# Substitutions in a minibinder for a cupin barrel protein

The target is the Cupin 2 conserved barrel domain-containing protein from Tardibacter chloracetimidivorans.

Target sequence: MHRLVFRNDRIDVYSVRMNPGESSVYHRHRRDQLGIVLRSTRSLGQILGSQPQPNLSTRGAISYIPHSTIGALTHRVSTPFGREFWVIGIEFTQPGGPAATRAMAAPDQAVLDFPQGKITRVEIGPGSRQTVSGDLIVALTPGQLTIDREVRPLSLEEGAVKWIGGARARFTNPGRRPASLIVLTLADR

Starting binder sequence: TLYDKIKKSKKAYKLFKKLYKKIGKKYGIDNEEFFAYKLDDIVFPDDPELQKLQEEYKKEVKKLK

Computed backbone of the complex, before any changes:
């Protein structure tokens, strides 16, 4: 259910996918993290030793949770309500600091700021392209990405994660519907 | 890395492989290095055998410092 999709000295990125009726193992979150929702669904979150609590996930919603400041969370997630659970998690190797607080961006909010950096949403019209720059790209929709100094485009599927390390890149939306990317830009060390 | 240190210890690596075999598939992890990173954060509230195995593993890893 947890798949590592990228790792470096700043972040660990994992894809959490669960079929309806599945439950995760109990696991502890100690590091500050982002969650990027890829599927609208209802789930149950259960803190160890507590009753399950309902949670509503909305596709494109982003959460920042500074576990290093507000406390670790030991929990599991269950998906009993007939839809898949899919979230891209990003854990920071460095804490945000003592002033870090929870933050959220609804799917229509373009920017989310937090101590380790910021998230920007990029919307690309049908048949259009747009230049992006930042450290990590998460594709909410398919498209092609051409990174500066690279000759060949990369095909990105829904949920694809690509580290571009501050490079400039061009995203091309060949589809008939609007495309959406999430771009993480890390703060300076 | 922690994984590199674990692999150099026969005892720690044996315990690690046993834990990976028992729970790596259930956690959905197909990468041993990522599992090494996450193992301390997996909790077994209803499995005393796995709790004991994890405790033994943690003791051996602590010796690697």
């Amino acid at each position: 259910m947890h798949r590592l999709v990228f790792r470096n000295d700043r972040i660990d990125v994992y894809s959490v996918r669960m079929n309806p009726g599945e439950s995760s193992v109990y696991h502890r979150h100690r590091r500050d993290q982002l969650g990027i929702v890829l599927r609208s669904t209802r789930s149950l979150g259960q803190i160890l030793g507590s009753q399950p609590q309902p949670n509503l996930s909305t596709r494109g919603a982003i959460s920042y949770i500074p576990h290093s400041t507000i406390g670790a969370l030991t929990h599991r997630v269950s998906t009993p309500f007939g839809r898949e659970f899919w979230v891209i998690g990003i854990e920071f190797t460095q804490p945000g600091g003592p002033a870090a607080t929870r933050a959220m961006a609804a799917p229509d909010q373009a920017v989310l700021d937090f101590p380790q950096g910021k998230i920007t949403r990029v919307e690309i019209g049908p048949g259009s392209r747009q230049t992006v720059s930042g450290d990590l790209i998460v594709a909410l929709t398919p498209g092609q990405l051409t990174i500066d100094r690279e000759v060949r485009p990369l095909s990105l599927e829904e949920g694809a994660v690509k580290w571009i390390g501050g490079a400039r890149a061009r995203f091309t939306n060949p589809g008939r519907r609007p495309a959406s990317l999430i771009v993480l830009t890390l703060a300076d060390r | 890395t922690l994984y590199d240190k674990i692999k150099k210890s026969k005892k720690a690596y044996k315990l690690f492989k046993k834990l990976y075999k028992k729970i790596g598939k259930k956690y959905g992890i197909d990468n041993e290095e990522f599992f090494a990173y996450k193992l301390d954060d997996i909790v077994f509230p209803d499995d005393p055998e796995l709790q004991k195995l994890q405790e033994e593993y943690k003791k051996e890893v602590k010796k690697l410092k």

All structures and effects here are computed predictions, and none has been measured in a laboratory.

Round 1. Tyr27His alters a residue in the binder's second helix that lies against target His2 and Val25 and shares a backbone hydrogen bond with His2. The predicted effect is neutral, and the starting design remains the incumbent, or running best. The histidine keeps only the Val25 contact, which suggests that a smaller ring suffices and that this residue's hold on His2 is dispensable.

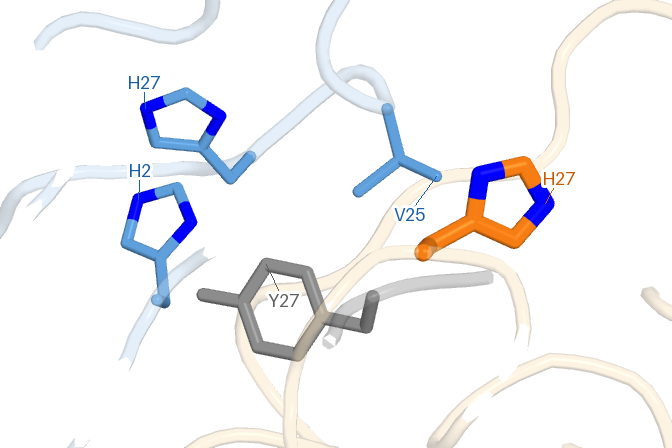
Tyr27His with target His2, Val25 and His27; in the close-ups the old side chain is gray, the new one orange and the target's residues blue. Throughout, dashed lines are the polar contacts of just the one model drawn; the discussion ignores those that don't recur across predictions.

Round 2. Asp40Glu lengthens an acidic side chain in the binder's third helix that only grazes target Arg30. Compared with the incumbent, the predicted effect is negligible, and the substitution is not kept. Glu40 finds no lasting partner on the target, so the position probably contributes little.

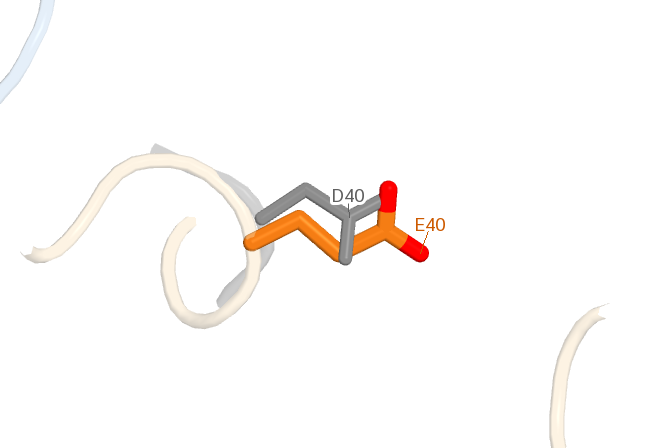
Asp40Glu, with no target residue near enough to be drawn.

Round 3. Ile42Glu places a negative charge in the binder loop after the third helix, where isoleucine brushes target Val25 and Tyr26. The predicted effect is strongly negative. The variant has no reliably modelled binding position, so its contacts cannot be read. Isoleucine may matter more than its light contacts imply, perhaps by supporting the loop or covering a nonpolar patch.

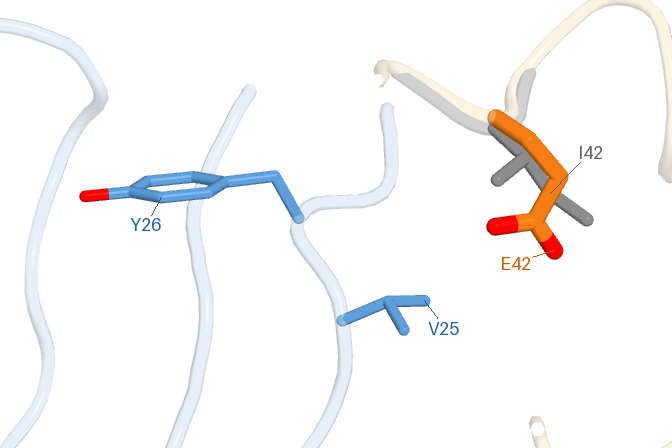
Ile42Glu beside target Val25 and Tyr26.

Round 4. Gly28Ser/Ile29Pro/Phe34Tyr changes two residues in the loop after the binder's second helix and one in its third helix. Gly28 lightly touches target Met1, His2 and Arg3, Ile29 grazes His2, and Phe34 rests on Leu4 and Tyr14. Together they have a neutral predicted effect, leaving the incumbent in place. Ser28 brushes His2, Pro29 settles against Met1, and Tyr34 retains Leu4 but loses Tyr14. Gains and losses may cancel, although the individual effects cannot be separated.

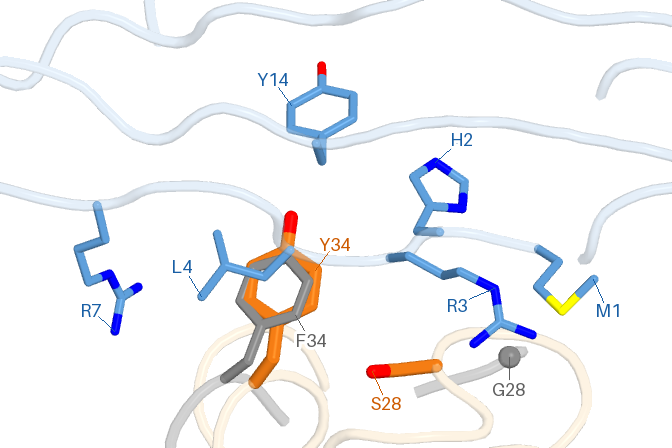
Phe34Tyr and Gly28Ser near target Met1 to Leu4, Arg7 and Tyr14.

Round 5. In Lys26Arg/Tyr37Arg/Asp41Ser, binder Lys26 starts without a steady target contact, while Tyr37, in the third helix, leans on target Arg7. Asp41, further along that helix, lies against target Arg28, bonds to it backbone to backbone and forms a salt bridge with target Arg30. The predicted effect is negative, and the set is dropped. Arg26 remains unengaged, and Arg37 pairs with target Asp12 but sits near the like charges of Arg7 and Arg31. Ser41 still hydrogen-bonds to the Arg28 backbone but cannot replace the salt bridge. Making the binder more positive beside so many arginines plausibly outweighs the gains, which include a bridge from binder Glu33 to Arg7.

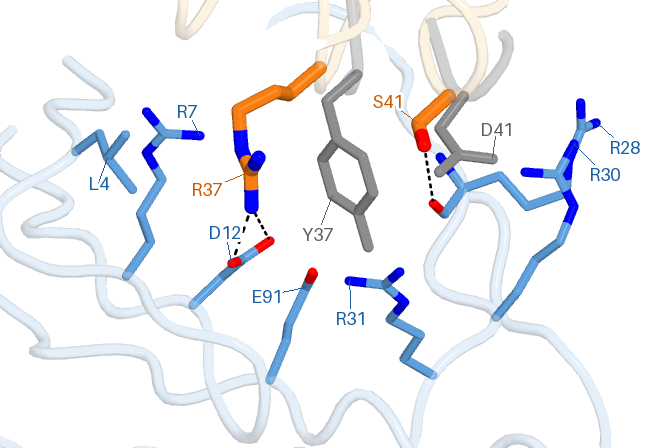
Asp41Ser and Tyr37Arg among target Arg7, Asp12, Arg28, Arg30 and Arg31.

Round 6. Tyr37Glu exchanges the binder ring that rests on target Arg7 for an acid. The predicted effect is neutral, so tyrosine stays. Glu37 forms a salt bridge with Arg7, while binder Asp40 gains one with target Arg30 and binder Ile42 closes on target Val25. These additions may only make up for the lost ring contact.

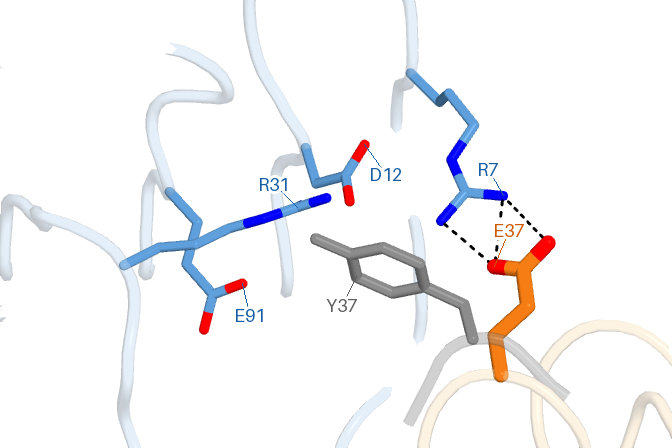
Tyr37Glu with target Arg7, Asp12, Arg31 and Glu91.

Round 7. Phe34Met/Asp41Trp/Val43Phe replaces three well-engaged binder residues. Phe34 contacts target Leu4 and Tyr14, and Asp41 holds target Arg28 and Arg30. Val43, in the following loop, pairs its backbone with target Tyr26 and sits against Thr74. The set has a large negative predicted effect, and no trustworthy arrangement of the complex emerges. Bulky rings at 41 and 43 could obstruct the close approach that backbone hydrogen bonds require, and tryptophan cannot form the Arg30 salt bridge, but no single substitution can be blamed.

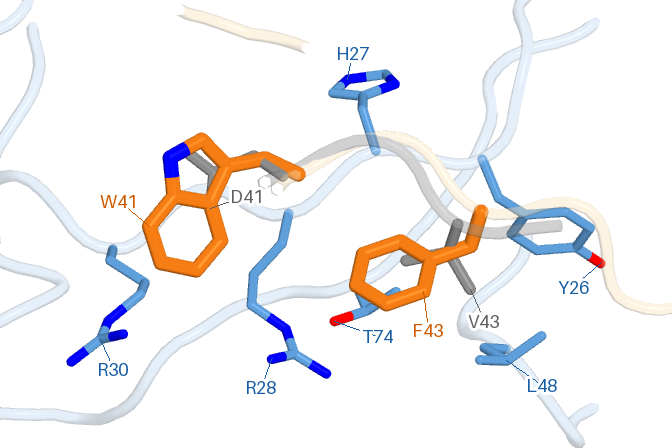
Asp41Trp and Val43Phe near target Tyr26, Arg28, Arg30, Leu48 and Thr74.

Round 8. Tyr37Arg, on its own, puts a positive charge where the binder's tyrosine meets target Arg7. The predicted effect is neutral, and the incumbent stands. Arg37 lies along Arg7 and bridges to target Asp12, an attraction that may offset the repulsion between the arginines. The loss in round 5 therefore more likely involves the other substitutions, or the combination.

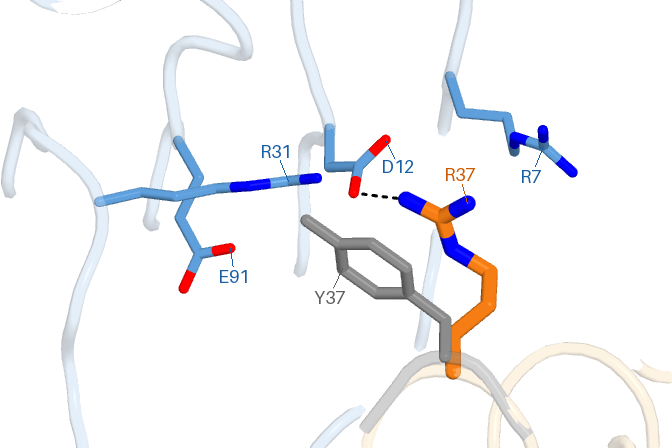
Tyr37Arg with target Arg7, Asp12, Arg31 and Glu91.

Round 9. Ile42Lys introduces a positive charge at the binder loop position that lightly touches target Val25 and Tyr26. Here the predicted effect is strongly negative, and the binder cannot be placed with confidence. Since glutamate fares just as poorly, the likely problem is the loss of a branched, nonpolar side chain, whichever charge replaces it.

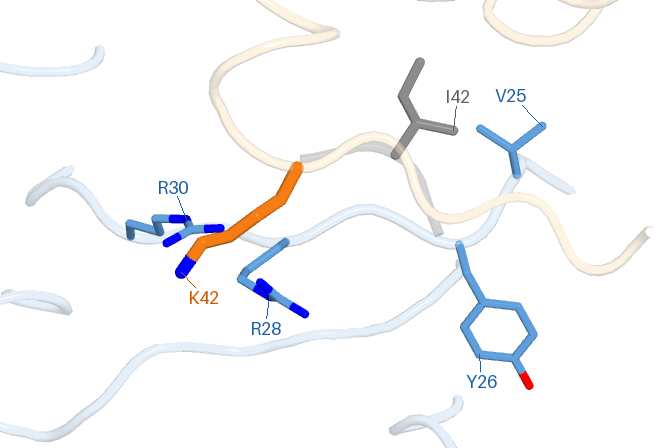
Ile42Lys laid onto the earlier design's pose, with target Val25, Tyr26, Arg28 and Arg30.

Round 10. Phe34Trp enlarges the binder ring that sits on target Leu4 and Tyr14. No appreciable effect is predicted, and phenylalanine is retained. Trp34 preserves both contacts and also reaches target Asp12. The site appears to have room for a larger aromatic group without rewarding the extra surface.

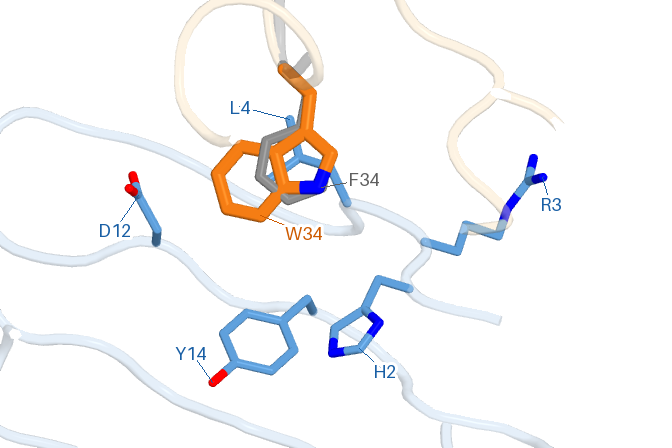
Phe34Trp with target His2, Arg3, Leu4, Asp12 and Tyr14.

Round 11. Ile29Phe/Asn31Asp/Phe34Tyr alters binder Ile29, which just reaches target His2, the loop residue Asn31, which has no steady partner, and Phe34 on target Leu4 and Tyr14. The predicted effect is positive, and this variant becomes the incumbent. Phe29 and Tyr34 both lie against His2, and Tyr34 keeps Leu4, while Asp31 makes no steady contact. Binder Tyr27 shifts its side-chain contact from His2 to target Ser24, and binder Ile42 settles on Val25. Two aromatic rings around the histidine offer a plausible explanation, but the credit belongs to the set, especially as Phe34Tyr was also part of the neutral round 4.

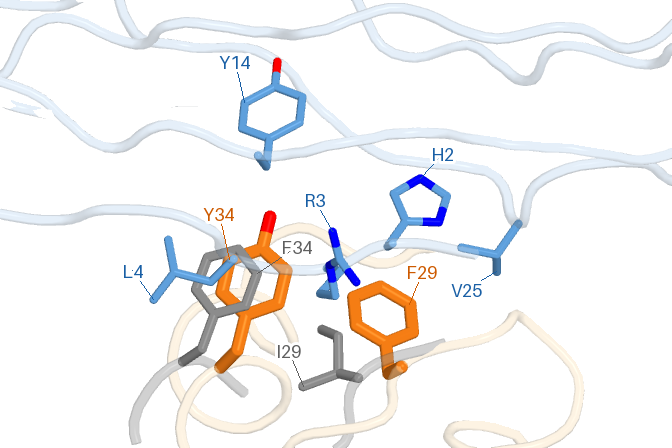
Phe34Tyr and Ile29Phe with target His2, Arg3, Leu4, Tyr14 and Val25.

Round 12. Phe29Leu/Tyr37Phe/Phe44Leu acts on three rings of the new incumbent: Phe29 on target His2, Tyr37 on target Arg7, and the loop residue Phe44, which skims target Val25. Their combined predicted effect is negative, and none is adopted. Each replacement keeps the same partner, so the contacts do not explain the decline. Leucine may fit the flat His2 ring less well than phenylalanine does, but this is not tested separately.

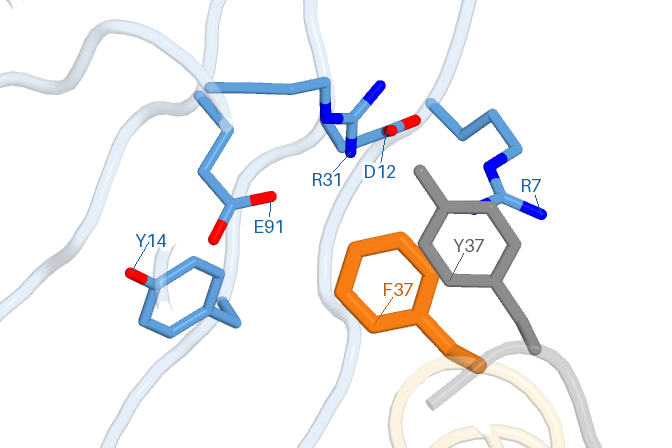
Tyr37Phe with target Arg7, Asp12, Tyr14, Arg31 and Glu91.

Round 13. Tyr34Gln substitutes a flexible amide for the binder ring that covers target His2 and Leu4. The predicted effect is negative, so Tyr34 stays. Gln34 hydrogen-bonds to the His2 backbone and contacts target Arg3, but no longer rests on Leu4. Binder Lys38 gains target Tyr14, while binder Tyr27 loses Ser24. A polar bond seems a poor exchange for a broad ring on this strand.

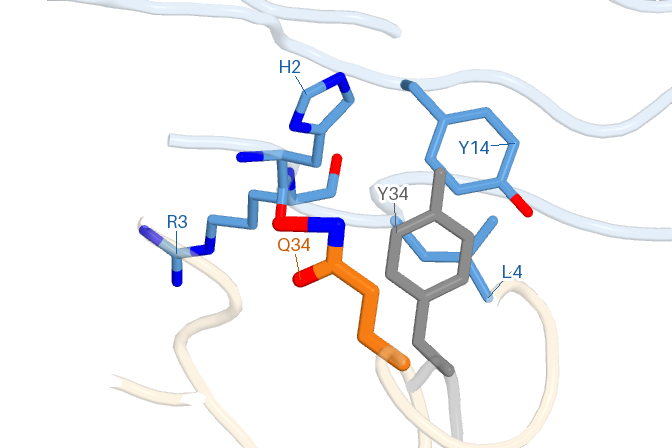
Tyr34Gln with target His2, Arg3, Leu4 and Tyr14.

Round 14. Asp30Ile/Tyr34His/Phe44Tyr changes the binder loop residue Asp30, which grazes target His2 and Arg3, along with Tyr34 on His2 and Leu4 and Phe44 at the edge of target Val25. For this set the predicted effect is negative, and the incumbent is unchanged. Ile30 lies against target Met1 and Arg3, His34 touches His2, Arg3 and Leu4, and Tyr44 loses touch with the target. Removing an acid near Arg3, shrinking the ring at 34 or adding a hydroxyl at 44 could each contribute.

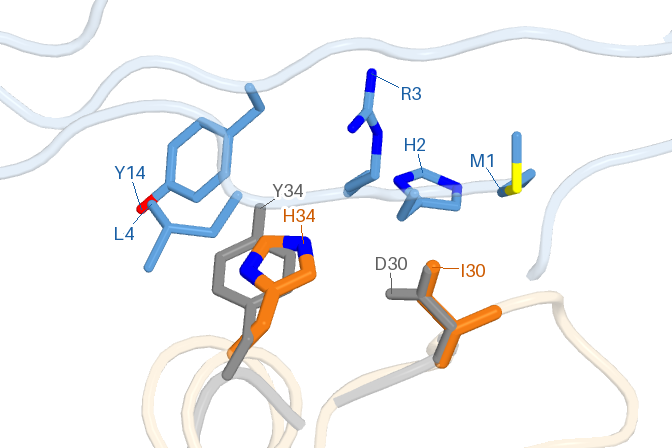
Tyr34His and Asp30Ile with target Met1 to Leu4 and Tyr14.

Round 15. Phe44Val puts a small, branched side chain in place of the binder ring that skims target Val25. The predicted effect is positive, and Val44 joins the incumbent. Valine touches Val25 just as lightly, so the contacts do not account for the gain. Its preference for an extended backbone may help neighboring Val43 pair with target Tyr26.

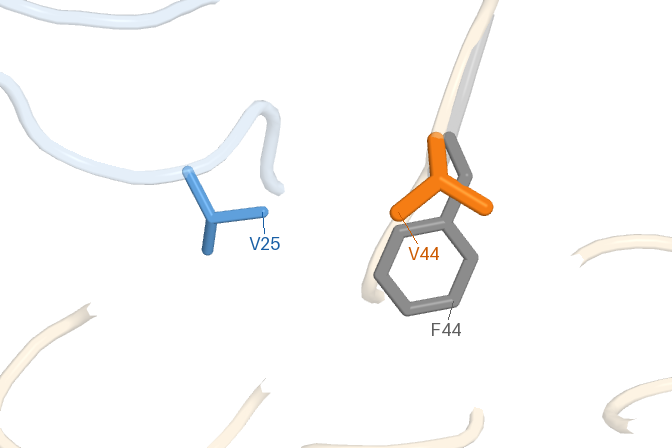
Phe44Val beside target Val25.

Round 16. Tyr37Asp sets a short acid where the binder's tyrosine leans on target Arg7. The substitution has a positive predicted effect and is carried forward. Asp37 forms a salt bridge with Arg7, complementing an arginine-rich surface. Glutamate made the same bridge without benefit in round 6, so charge alone is not enough. The shorter side chain may hold its carboxylate in a better position, or the substitutions adopted since then may change the setting.

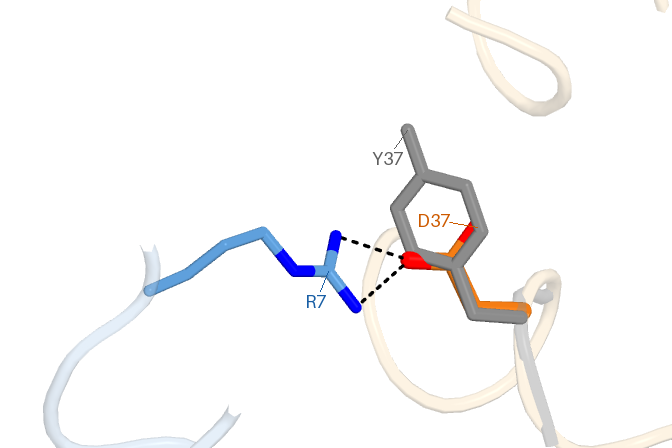
Tyr37Asp beside target Arg7.

Round 17. Tyr34Gln is applied to the incumbent carrying Val44 and Asp37, in which Tyr34 lies across target His2, Arg3 and Leu4. The predicted effect is strongly negative, and tyrosine is kept. Gln34 hydrogen-bonds to His2 and to the backbones of His2 and Leu4, and it touches Arg3, Leu4 and Tyr14, which binder Lys38 also reaches. These added contacts do not explain the loss. As in round 13, the aromatic ring itself seems to matter, perhaps because its rigid face covers the strand better than a flexible polar group can.

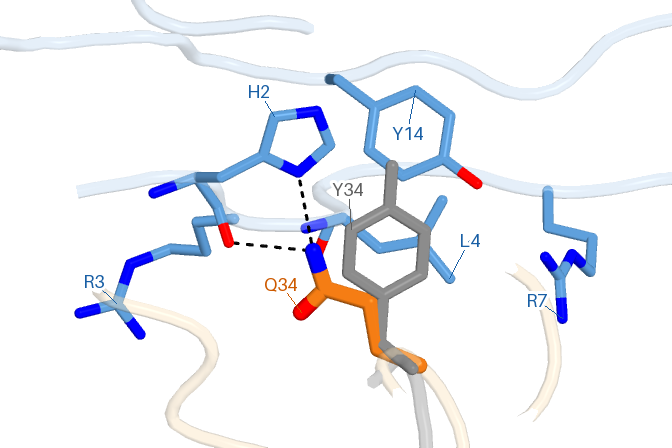
Tyr34Gln with target His2, Arg3, Leu4, Arg7 and Tyr14.

The best design overall comes from round 16 and carries Ile29Phe/Asn31Asp/Phe34Tyr/Tyr37Asp/Phe44Val. Its interface is modelled with confidence, and it is predicted to be far better than the starting design.

Final binder sequence: TLYDKIKKSKKAYKLFKKLYKKIGKKYGFDDEEYFADKLDDIVVPDDPELQKLQEEYKKEVKKLK

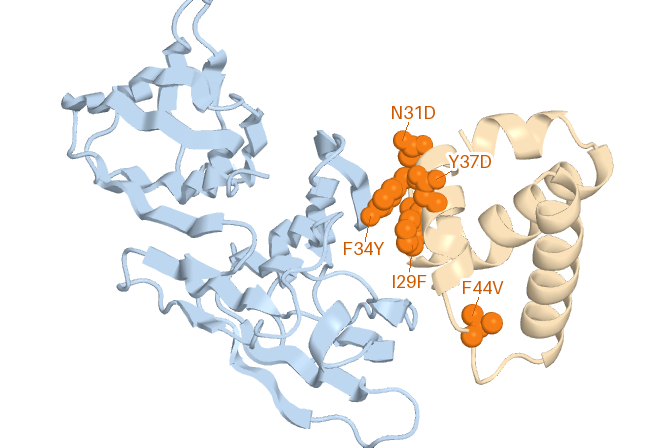
The whole final complex, with the target pale blue, the binder pale orange and the side chains that differ from the start as orange spheres.

Against the target's N-terminal strand, the predictions favor aromatic side chains. Binder Tyr34 covers target His2, Arg3 and Leu4, and phenylalanine and tryptophan perform alike at that position in the starting design. Binder Phe29 also meets His2, although its benefit is seen only as part of a set. Nearby, binder Gly28 bonds to the His2 backbone, and binder Tyr27 rests on target Ser24 and Val25.

Opposite the target's arginines, the favored design carries short acids: binder Asp30 pairs with Arg3, Asp37 with Arg7, and Asp41 with Arg30. Of these, only Asp37 is supported by a single substitution. Binder Lys38 supplies the opposite charge for target Glu91.

Along target residues 25 to 28, the predictions favor backbone pairing and modest nonpolar side chains. Binder Asp41 and Val43 hydrogen-bond to the backbones of Arg28 and Tyr26, respectively. Binder Ile42 sits on target Val25, Val43 on Thr74, and Pro45 on Tyr26 and Leu48, while valine is preferred to phenylalanine at binder position 44. The clearest changes to avoid are a charge of either sign at binder position 42 and glutamine in place of the ring at 34. Replacing Asp41 or adding bulk at 43 also looks risky, although that evidence comes only from combined substitutions.